Designing a minibinder against an Hpt domain-containing protein

The target is an Hpt domain-containing protein from Thiospirochaeta perfilievii.

Target sequence: MEIMNISAFLEEMDNDYDDVNMIVTEFSESIKIQLQNMLEQLGRGDFTTLSREAHSIKGGARNVMAPRLESAAENLEFAAKDFNQNNIKKSLNNLSEEFLVFNKFITENLYINH

Starting binder sequence: SSSSAESRELFFRAIKLAARLARQVNPSQRRALRRLFPGLMERAGEIEEAARRRSPDENERAERRLEELVERLEKAKDPEEKLAIIQQIIALYE

The two are predicted to dock like this:
């Protein structure tokens, strides 16, 4: 499973590198906020809201052709819907790690932070 | 379907306009935009599923409204107005 199919997303965006760079940048910055929110939701036991945040990340990851990130978000969404606190903690850690992998990949391949 | 493809294209136009807005606003407005952006991305990915749950008439009305909102977003000059329009676009498919 790939980190992100950049060429497929570029083709979807008519090969407009500036648009792709801007969209992926805002997607990445939004996930930082969402991860912080989900840590707070986990701490207070608000698994319903946590599941909605994970669902949102899953949808965004699908749109930017990021199947690893999409899969990690889906696993967290399901764990939250099951109200399984141990699986939520594990899945949230995995999503955070996959986001770091994703963010490093886009920085190195799209020059978003250069 | 072809109608879902048109709505997806309109949502991606909205996503492009929102991403460009982030480069043009102050930090407070940028933070507000980044809180809205996930909803915009989510709705774009859910259009086909949402269309299946709606009647043809409901889908036609939603698409006409989406086109109107995207046109207003493109023409608007005030960042606060653009943020409000983005919020309306997100709400359209709730």
């Amino acid at each position: 499973m790939e980190i992100m199919n950049i060429s497929a997303f570029l083709e979807e965006m008519d090969n407009d590198y500036d648009d792709v760079n801007m969209i992926v940048t805002e997607f990445s910055e939004s996930i930082k906020i969402q991860l912080q929110n989900m840590l707070e939701q986990l701490g207070r036991g608000d698994f319903t809201t946590l599941s909605r945040e994970a669902h949102s990340i899953k949808g965004g990851a699908r749109n930017v052709m990021a199947p690893r990130l999409e899969s990690a978000a889906e696993n967290l969404e399901f764990a939250a819907k099951d109200f399984n606190q141990n699986n939520i903690k594990k899945s949230l850690n995995n999503l955070s790690e996959e986001f770091l992998v994703f963010n490093k990949f886009i920085t190195e391949n799209l020059y978003i932070n250069h | 379907s072809s109608s879902s493809a048109e709505s997806r294209e309109l949502f991606f136009r909205a996503i492009k306009l929102a991403a460009r807005l982030a480069r043009q606003v102050n930090p407070s407005q940028r933070r507000a935009l980044r809180r809205l952006f996930p909803g915009l991305m989510e709705r774009a990915g859910e259009i086909e599923e949402a269309a299946r749950r709606r009647s043809p008439d409901e889908n036609e009305r939603a698409e006409r409204r989406l086109e109107e909102l995207v046109e207003r977003l493109e023409k608007a000059k005030d960042p606060e107005e653009k943020l409000a329009i983005i919020q309306q676009i997100i709400a359209l498919y709730e």

Every structure and effect described here comes from computer prediction, and none was measured in a binding experiment.

What happens when the binder has arginine in place of Glu6, valine in place of Ala19 and lysine in place of Ala22? The modelled interaction gets stronger. Lys22 adds a salt bridge to the target's Glu26, while Val19 keeps alanine's contact with target Met22 and trades Ile23 for Glu26. Position 6 has no lasting contact before or after. This design alone cannot divide the credit, and all three replacements carry forward as the parent sequence.

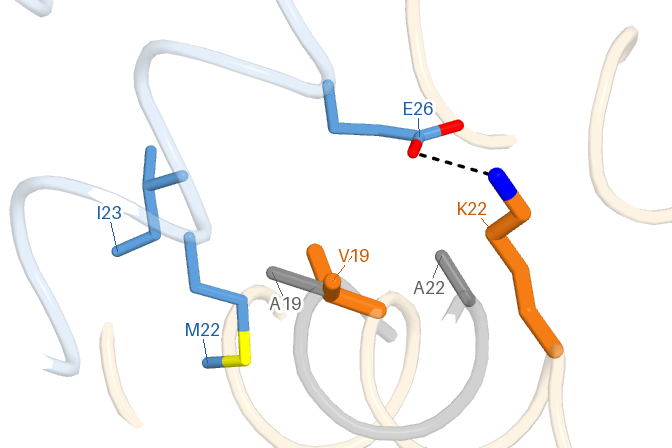
Valine in place of Ala19 and lysine in place of Ala22 near target Met22, Ile23 and Glu26, with old side chains gray, new ones orange and target residues blue. Dashes in these pictures mark polar contacts in a single prediction; the text follows the consensus of the predictions, so the two can differ.

How does the binder fare with valine in place of Ile15, leucine in place of Met41 and alanine in place of Gly45? It scores far below the parent sequence, which stays. Val15 still touches target Ile23, but Leu41 leaves that residue for Gly60 and Asn63, and Ala45 meets target Gly59. Binder Arg8 also loses contacts. Reshaping the hydrophobic surface may spoil the fit, though no single replacement can be blamed.

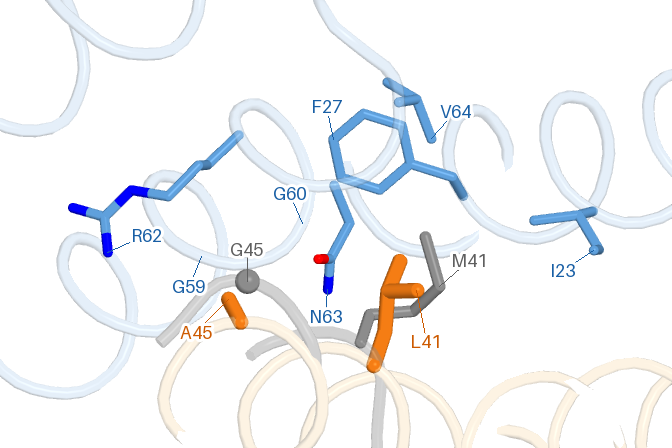
Leucine in place of Met41 and alanine in place of Gly45, with target Ile23, Phe27, Gly59, Gly60 and Asn63.

What about arginine in place of Glu42? The predicted loss is large, so glutamate stays. Glu42 rests against the target's His55 and Ser56 and hydrogen-bonds to the histidine. Arginine keeps only Ser56, suggesting that its long, positive side chain is a poor partner for His55.

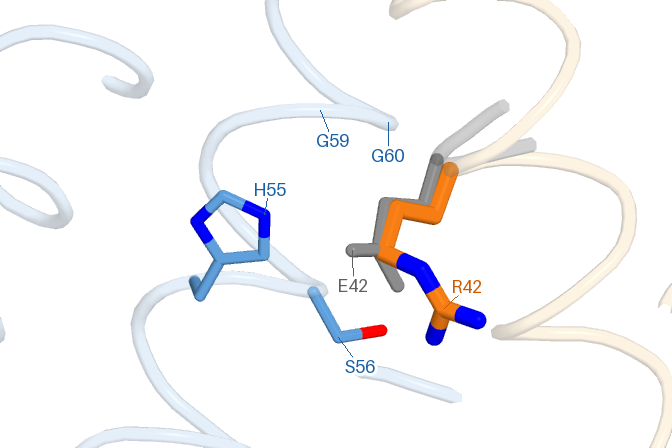
Arginine in place of Glu42, beside target His55 and Ser56.

What does glutamate in place of Phe37 do? The modelled interaction gets much weaker, and the design is dropped. The phenylalanine ring, on the binder's second helix, lies against target Glu26, Phe27 and Ser30. Glutamate gives up that packing and brings a negative charge close to Glu26, so repulsion probably compounds the loss.

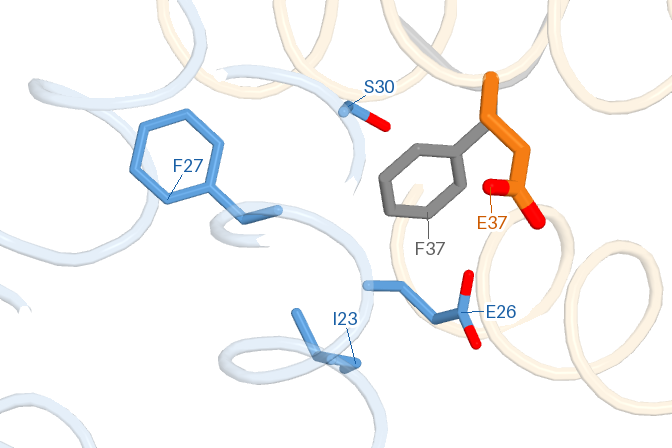
Glutamate in place of Phe37, near target Glu26, Phe27 and Ser30.

And aspartate in place of Glu42? This is predicted to weaken binding sharply, leaving the parent sequence unchanged. Like arginine, aspartate touches target Ser56 but loses His55. Since it keeps the negative charge and is one carbon shorter, the position seems to need glutamate's reach as well as its chemistry.

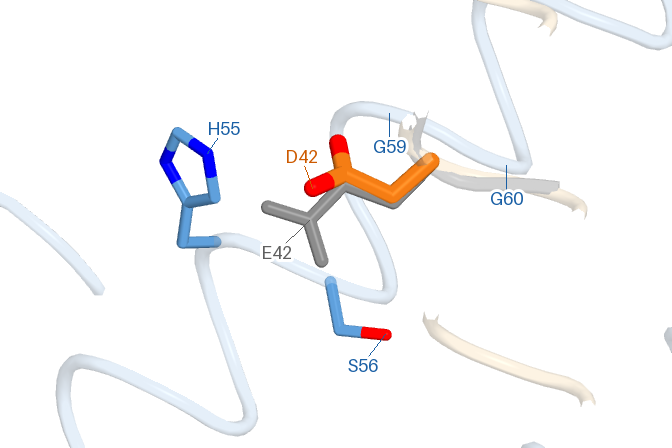
Aspartate in place of Glu42, beside target His55 and Ser56.

How does aspartate in place of Glu46 compare? It scores below the parent sequence and is set aside. The shorter acid keeps the hydrogen bond to target His55 and even adds a salt bridge to Arg62, so its own contacts do not explain the result. The cost may lie in the first helix, where binder Phe12 and Lys16 slip off target Ile23.

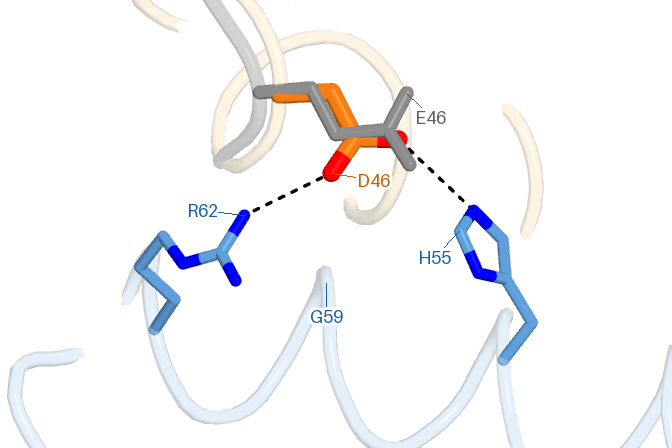
Aspartate in place of Glu46, with target His55 and Arg62.

What follows from glutamate in place of Arg8? A large predicted loss, so arginine remains. From the first helix, Arg8 forms a salt bridge with the target's Glu12 and hydrogen-bonds to Asn63, including its backbone. Glutamate holds neither partner, as might be expected of an acid that cannot donate those bonds or pair with another acid.

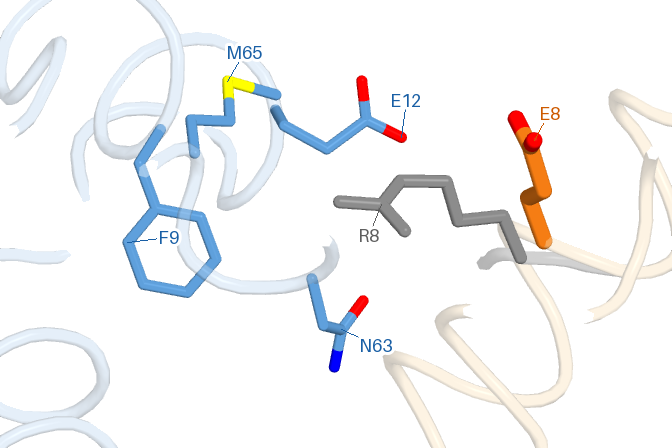
Glutamate in place of Arg8, near target Glu12 and Asn63.

What if the binder returns to alanine in place of Lys22? The modelled interaction gets far weaker, and lysine is kept. Alanine loses both the packing and the salt bridge with target Glu26. This isolates one of the earlier replacements and suggests that a long, positive side chain here is an important part of the parent sequence.

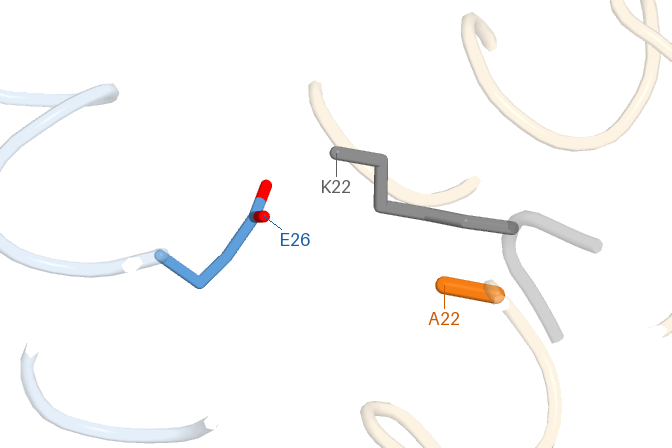
Alanine in place of Lys22, opposite target Glu26.

Next, what is the effect of phenylalanine in place of Ile15? The design scores well below the parent sequence and goes no further. The ring keeps isoleucine's contact with target Ile23 and extends to Glu26, but binder Phe37 comes away from target Phe27. The added bulk may crowd the neighboring packing.

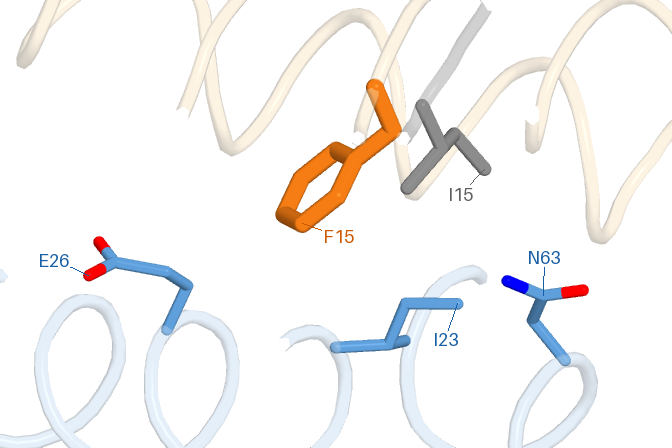
Phenylalanine in place of Ile15, with target Ile23 and Glu26.

What comes of glutamine in place of Arg8, threonine in place of Pro38 and tyrosine in place of Gly45? Together they bring a large predicted loss, and none is kept. Tyr45 gains packing against target Gly59 and Arg62, plus a hydrogen bond to the latter, while Thr38 only grazes the target, as proline does. Gln8 loses the links to target Glu12 and Asn63. That echoes glutamate at this position and makes it a plausible, though unisolated, cause.

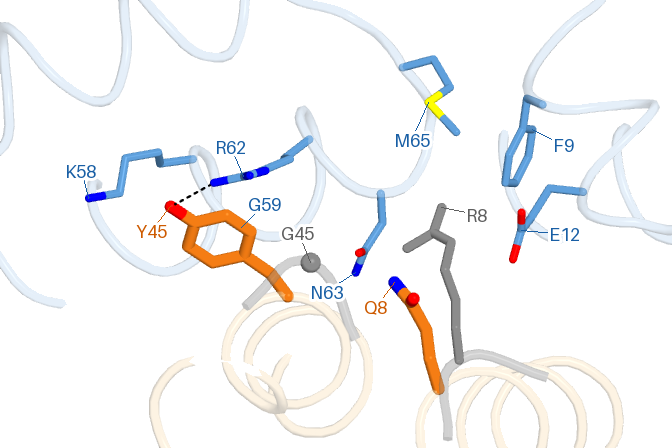
Tyrosine in place of Gly45 and glutamine in place of Arg8, with target Glu12, Gly59, Arg62 and Asn63.

How about asparagine in place of Arg20, tyrosine in place of Phe37 and glutamine in place of Met41? The combination is predicted to weaken binding greatly, so the parent sequence stands. Asn20 loses the salt bridge to target Asp19, and Tyr37 keeps target Glu26 but leaves Phe27 and Ser30. Gln41 still touches target Phe27 and hydrogen-bonds to Asn63 and the Ile23 backbone. Polar groups may be poor substitutes on this greasy patch, though the three effects cannot be separated.

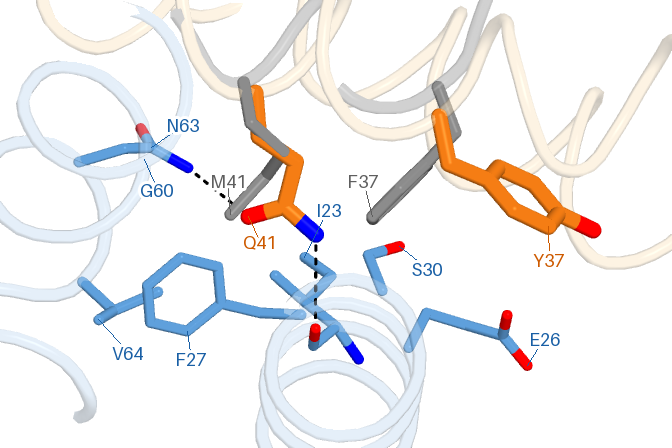
Glutamine in place of Met41 and tyrosine in place of Phe37, with target Ile23, Glu26, Phe27, Ser30 and Asn63.

What does aspartate in place of Pro38 bring? A predicted gain, and this design becomes the parent sequence. Proline only brushes the target's Ser30, Gln34 and Ser56, whereas aspartate hydrogen-bonds to Ser30. A short acid is a good acceptor for a serine hydroxyl, which probably explains the benefit.

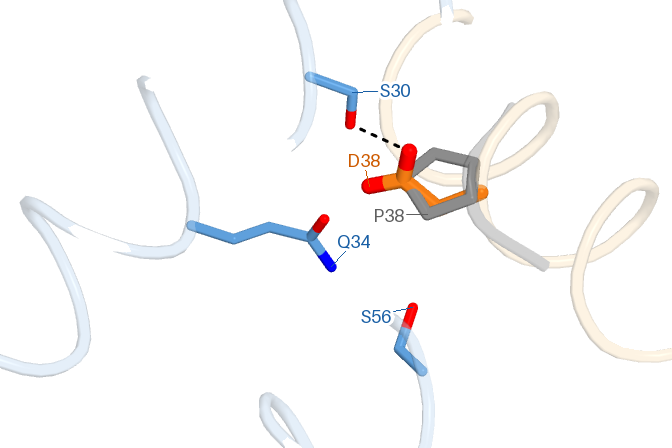
Aspartate in place of Pro38, near target Ser30, Gln34 and Ser56.

What happens with leucine in place of Phe12, tryptophan in place of Leu33 and glutamate in place of Arg61? The design scores about level with the parent sequence and is not adopted. Leu12 keeps target Met13 and picks up Glu12, but loses Phe9, Ile23 and Asn63. Trp33 reaches target Glu26, where leucine had no stable contact. Position 61, on the third helix, stays clear of the target either way.

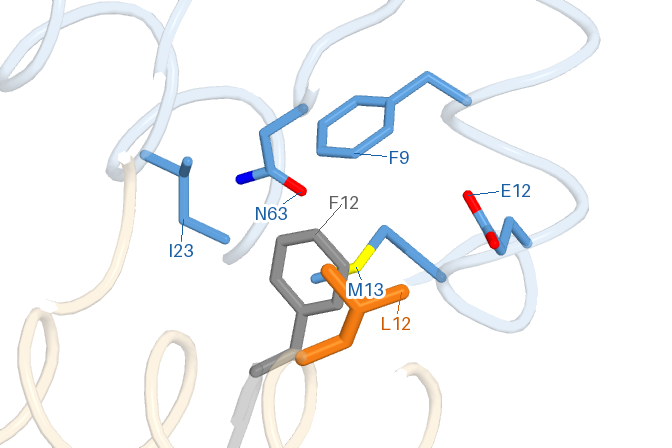
Leucine in place of Phe12, with target Phe9, Glu12, Met13, Ile23 and Asn63.

And tryptophan in place of Leu33 on its own? The modelled interaction is essentially unchanged, so leucine stays. Trp33 again lies against target Glu26, and binder Arg34 gains a salt bridge to that residue and a hydrogen bond to Ser30. These extra contacts bring no clear benefit, which also suggests that tryptophan was not masking a large cost from leucine at position 12.

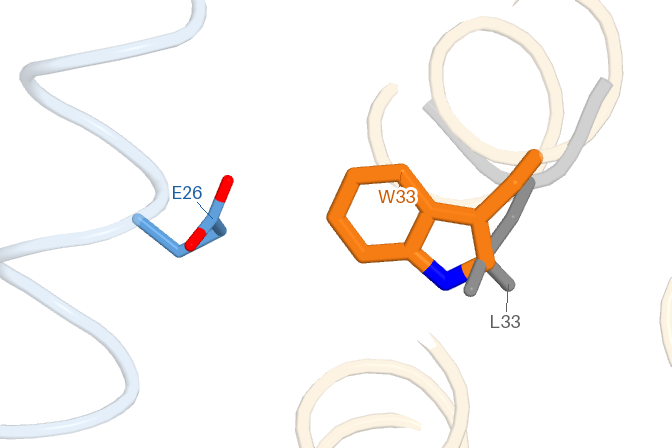
Tryptophan in place of Leu33, beside target Glu26.

What is the result of lysine in place of Arg20? Predicted binding holds about steady, and the parent sequence keeps arginine. Lysine still rests on target Met22 but loses the salt bridge to Asp19. That bridge appears dispensable, perhaps because binder Lys16 also pairs with the same aspartate.

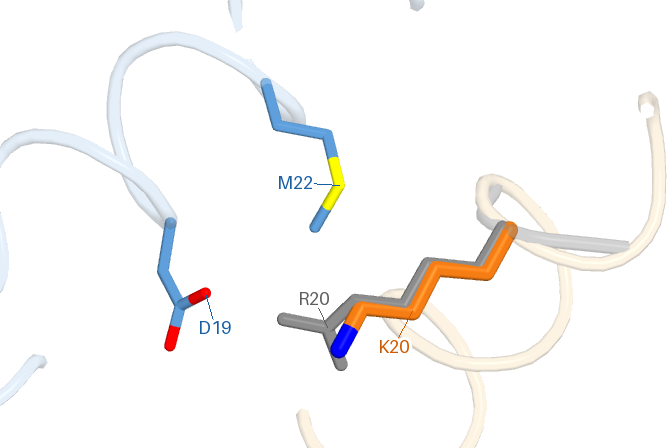
Lysine in place of Arg20, near target Asp19 and Met22.

How does the binder respond to tryptophan in place of Phe12, glutamate in place of Lys16 and isoleucine in place of Ala44? The modelled interaction gets much weaker, and all three are discarded. Glu16 turns a salt bridge with target Asp19 into a meeting of like charges. Trp12 hydrogen-bonds to target Glu12 but leaves Asn63, which Ile44 now presses against. The binder shifts on the target, and its Arg8 loses the hydrogen bonds to Asn63. Repulsion and added bulk could both contribute.

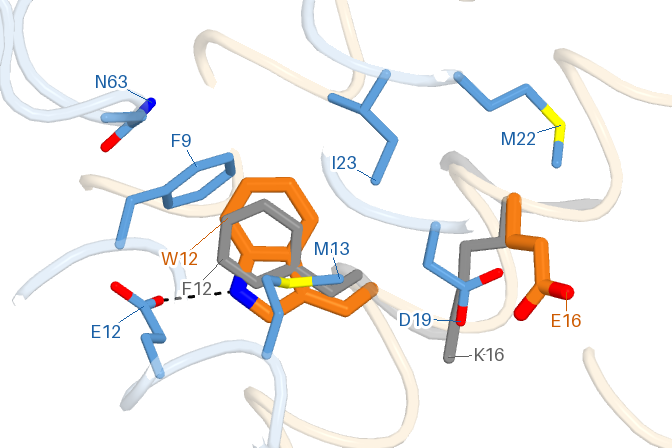
Tryptophan in place of Phe12 and glutamate in place of Lys16, with target Phe9, Glu12, Met13, Asp19 and Asn63.

The best design overall has arginine in place of Glu6, valine in place of Ala19, lysine in place of Ala22 and aspartate in place of Pro38. It scores far above the starting binder, with a confidently predicted interface.

Final binder sequence: SSSSARSRELFFRAIKLAVRLKRQVNPSQRRALRRLFDGLMERAGEIEEAARRRSPDENERAERRLEELVERLEKAKDPEEKLAIIQQIIALYE

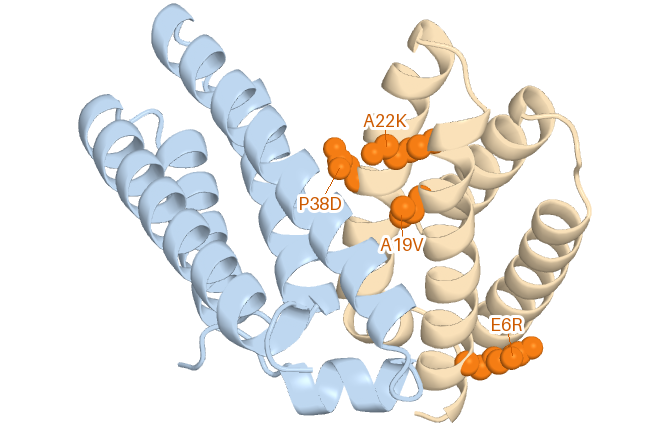
The whole final complex, with the target pale blue, the binder pale orange and side chains that differ from the start as orange spheres.

The predictions favor a binder whose first helix offers positive side chains to the target's acids: Arg8 for Glu12 and nearby Asn63, Lys22 for Glu26 and, on less direct evidence, Lys16 for Asp19. Binder position 20 accepts arginine or lysine. Against the target's hydrophobic patch around Ile23 and Phe27, they favor Ile15, Phe37 and probably Met41, while position 12 appears to tolerate leucine as well as phenylalanine. On the second helix, they favor acids of suitable length, with aspartate at 38 for target Ser30 and glutamate at 42 and 46 for target His55.

The modelled results argue against acids at binder positions 8 and 37, shortening either glutamate that meets target His55, arginine at 42, alanine at 22 and an aromatic ring at 15. Extra contacts alone do not ensure a predicted gain, especially when they come at the expense of existing ones.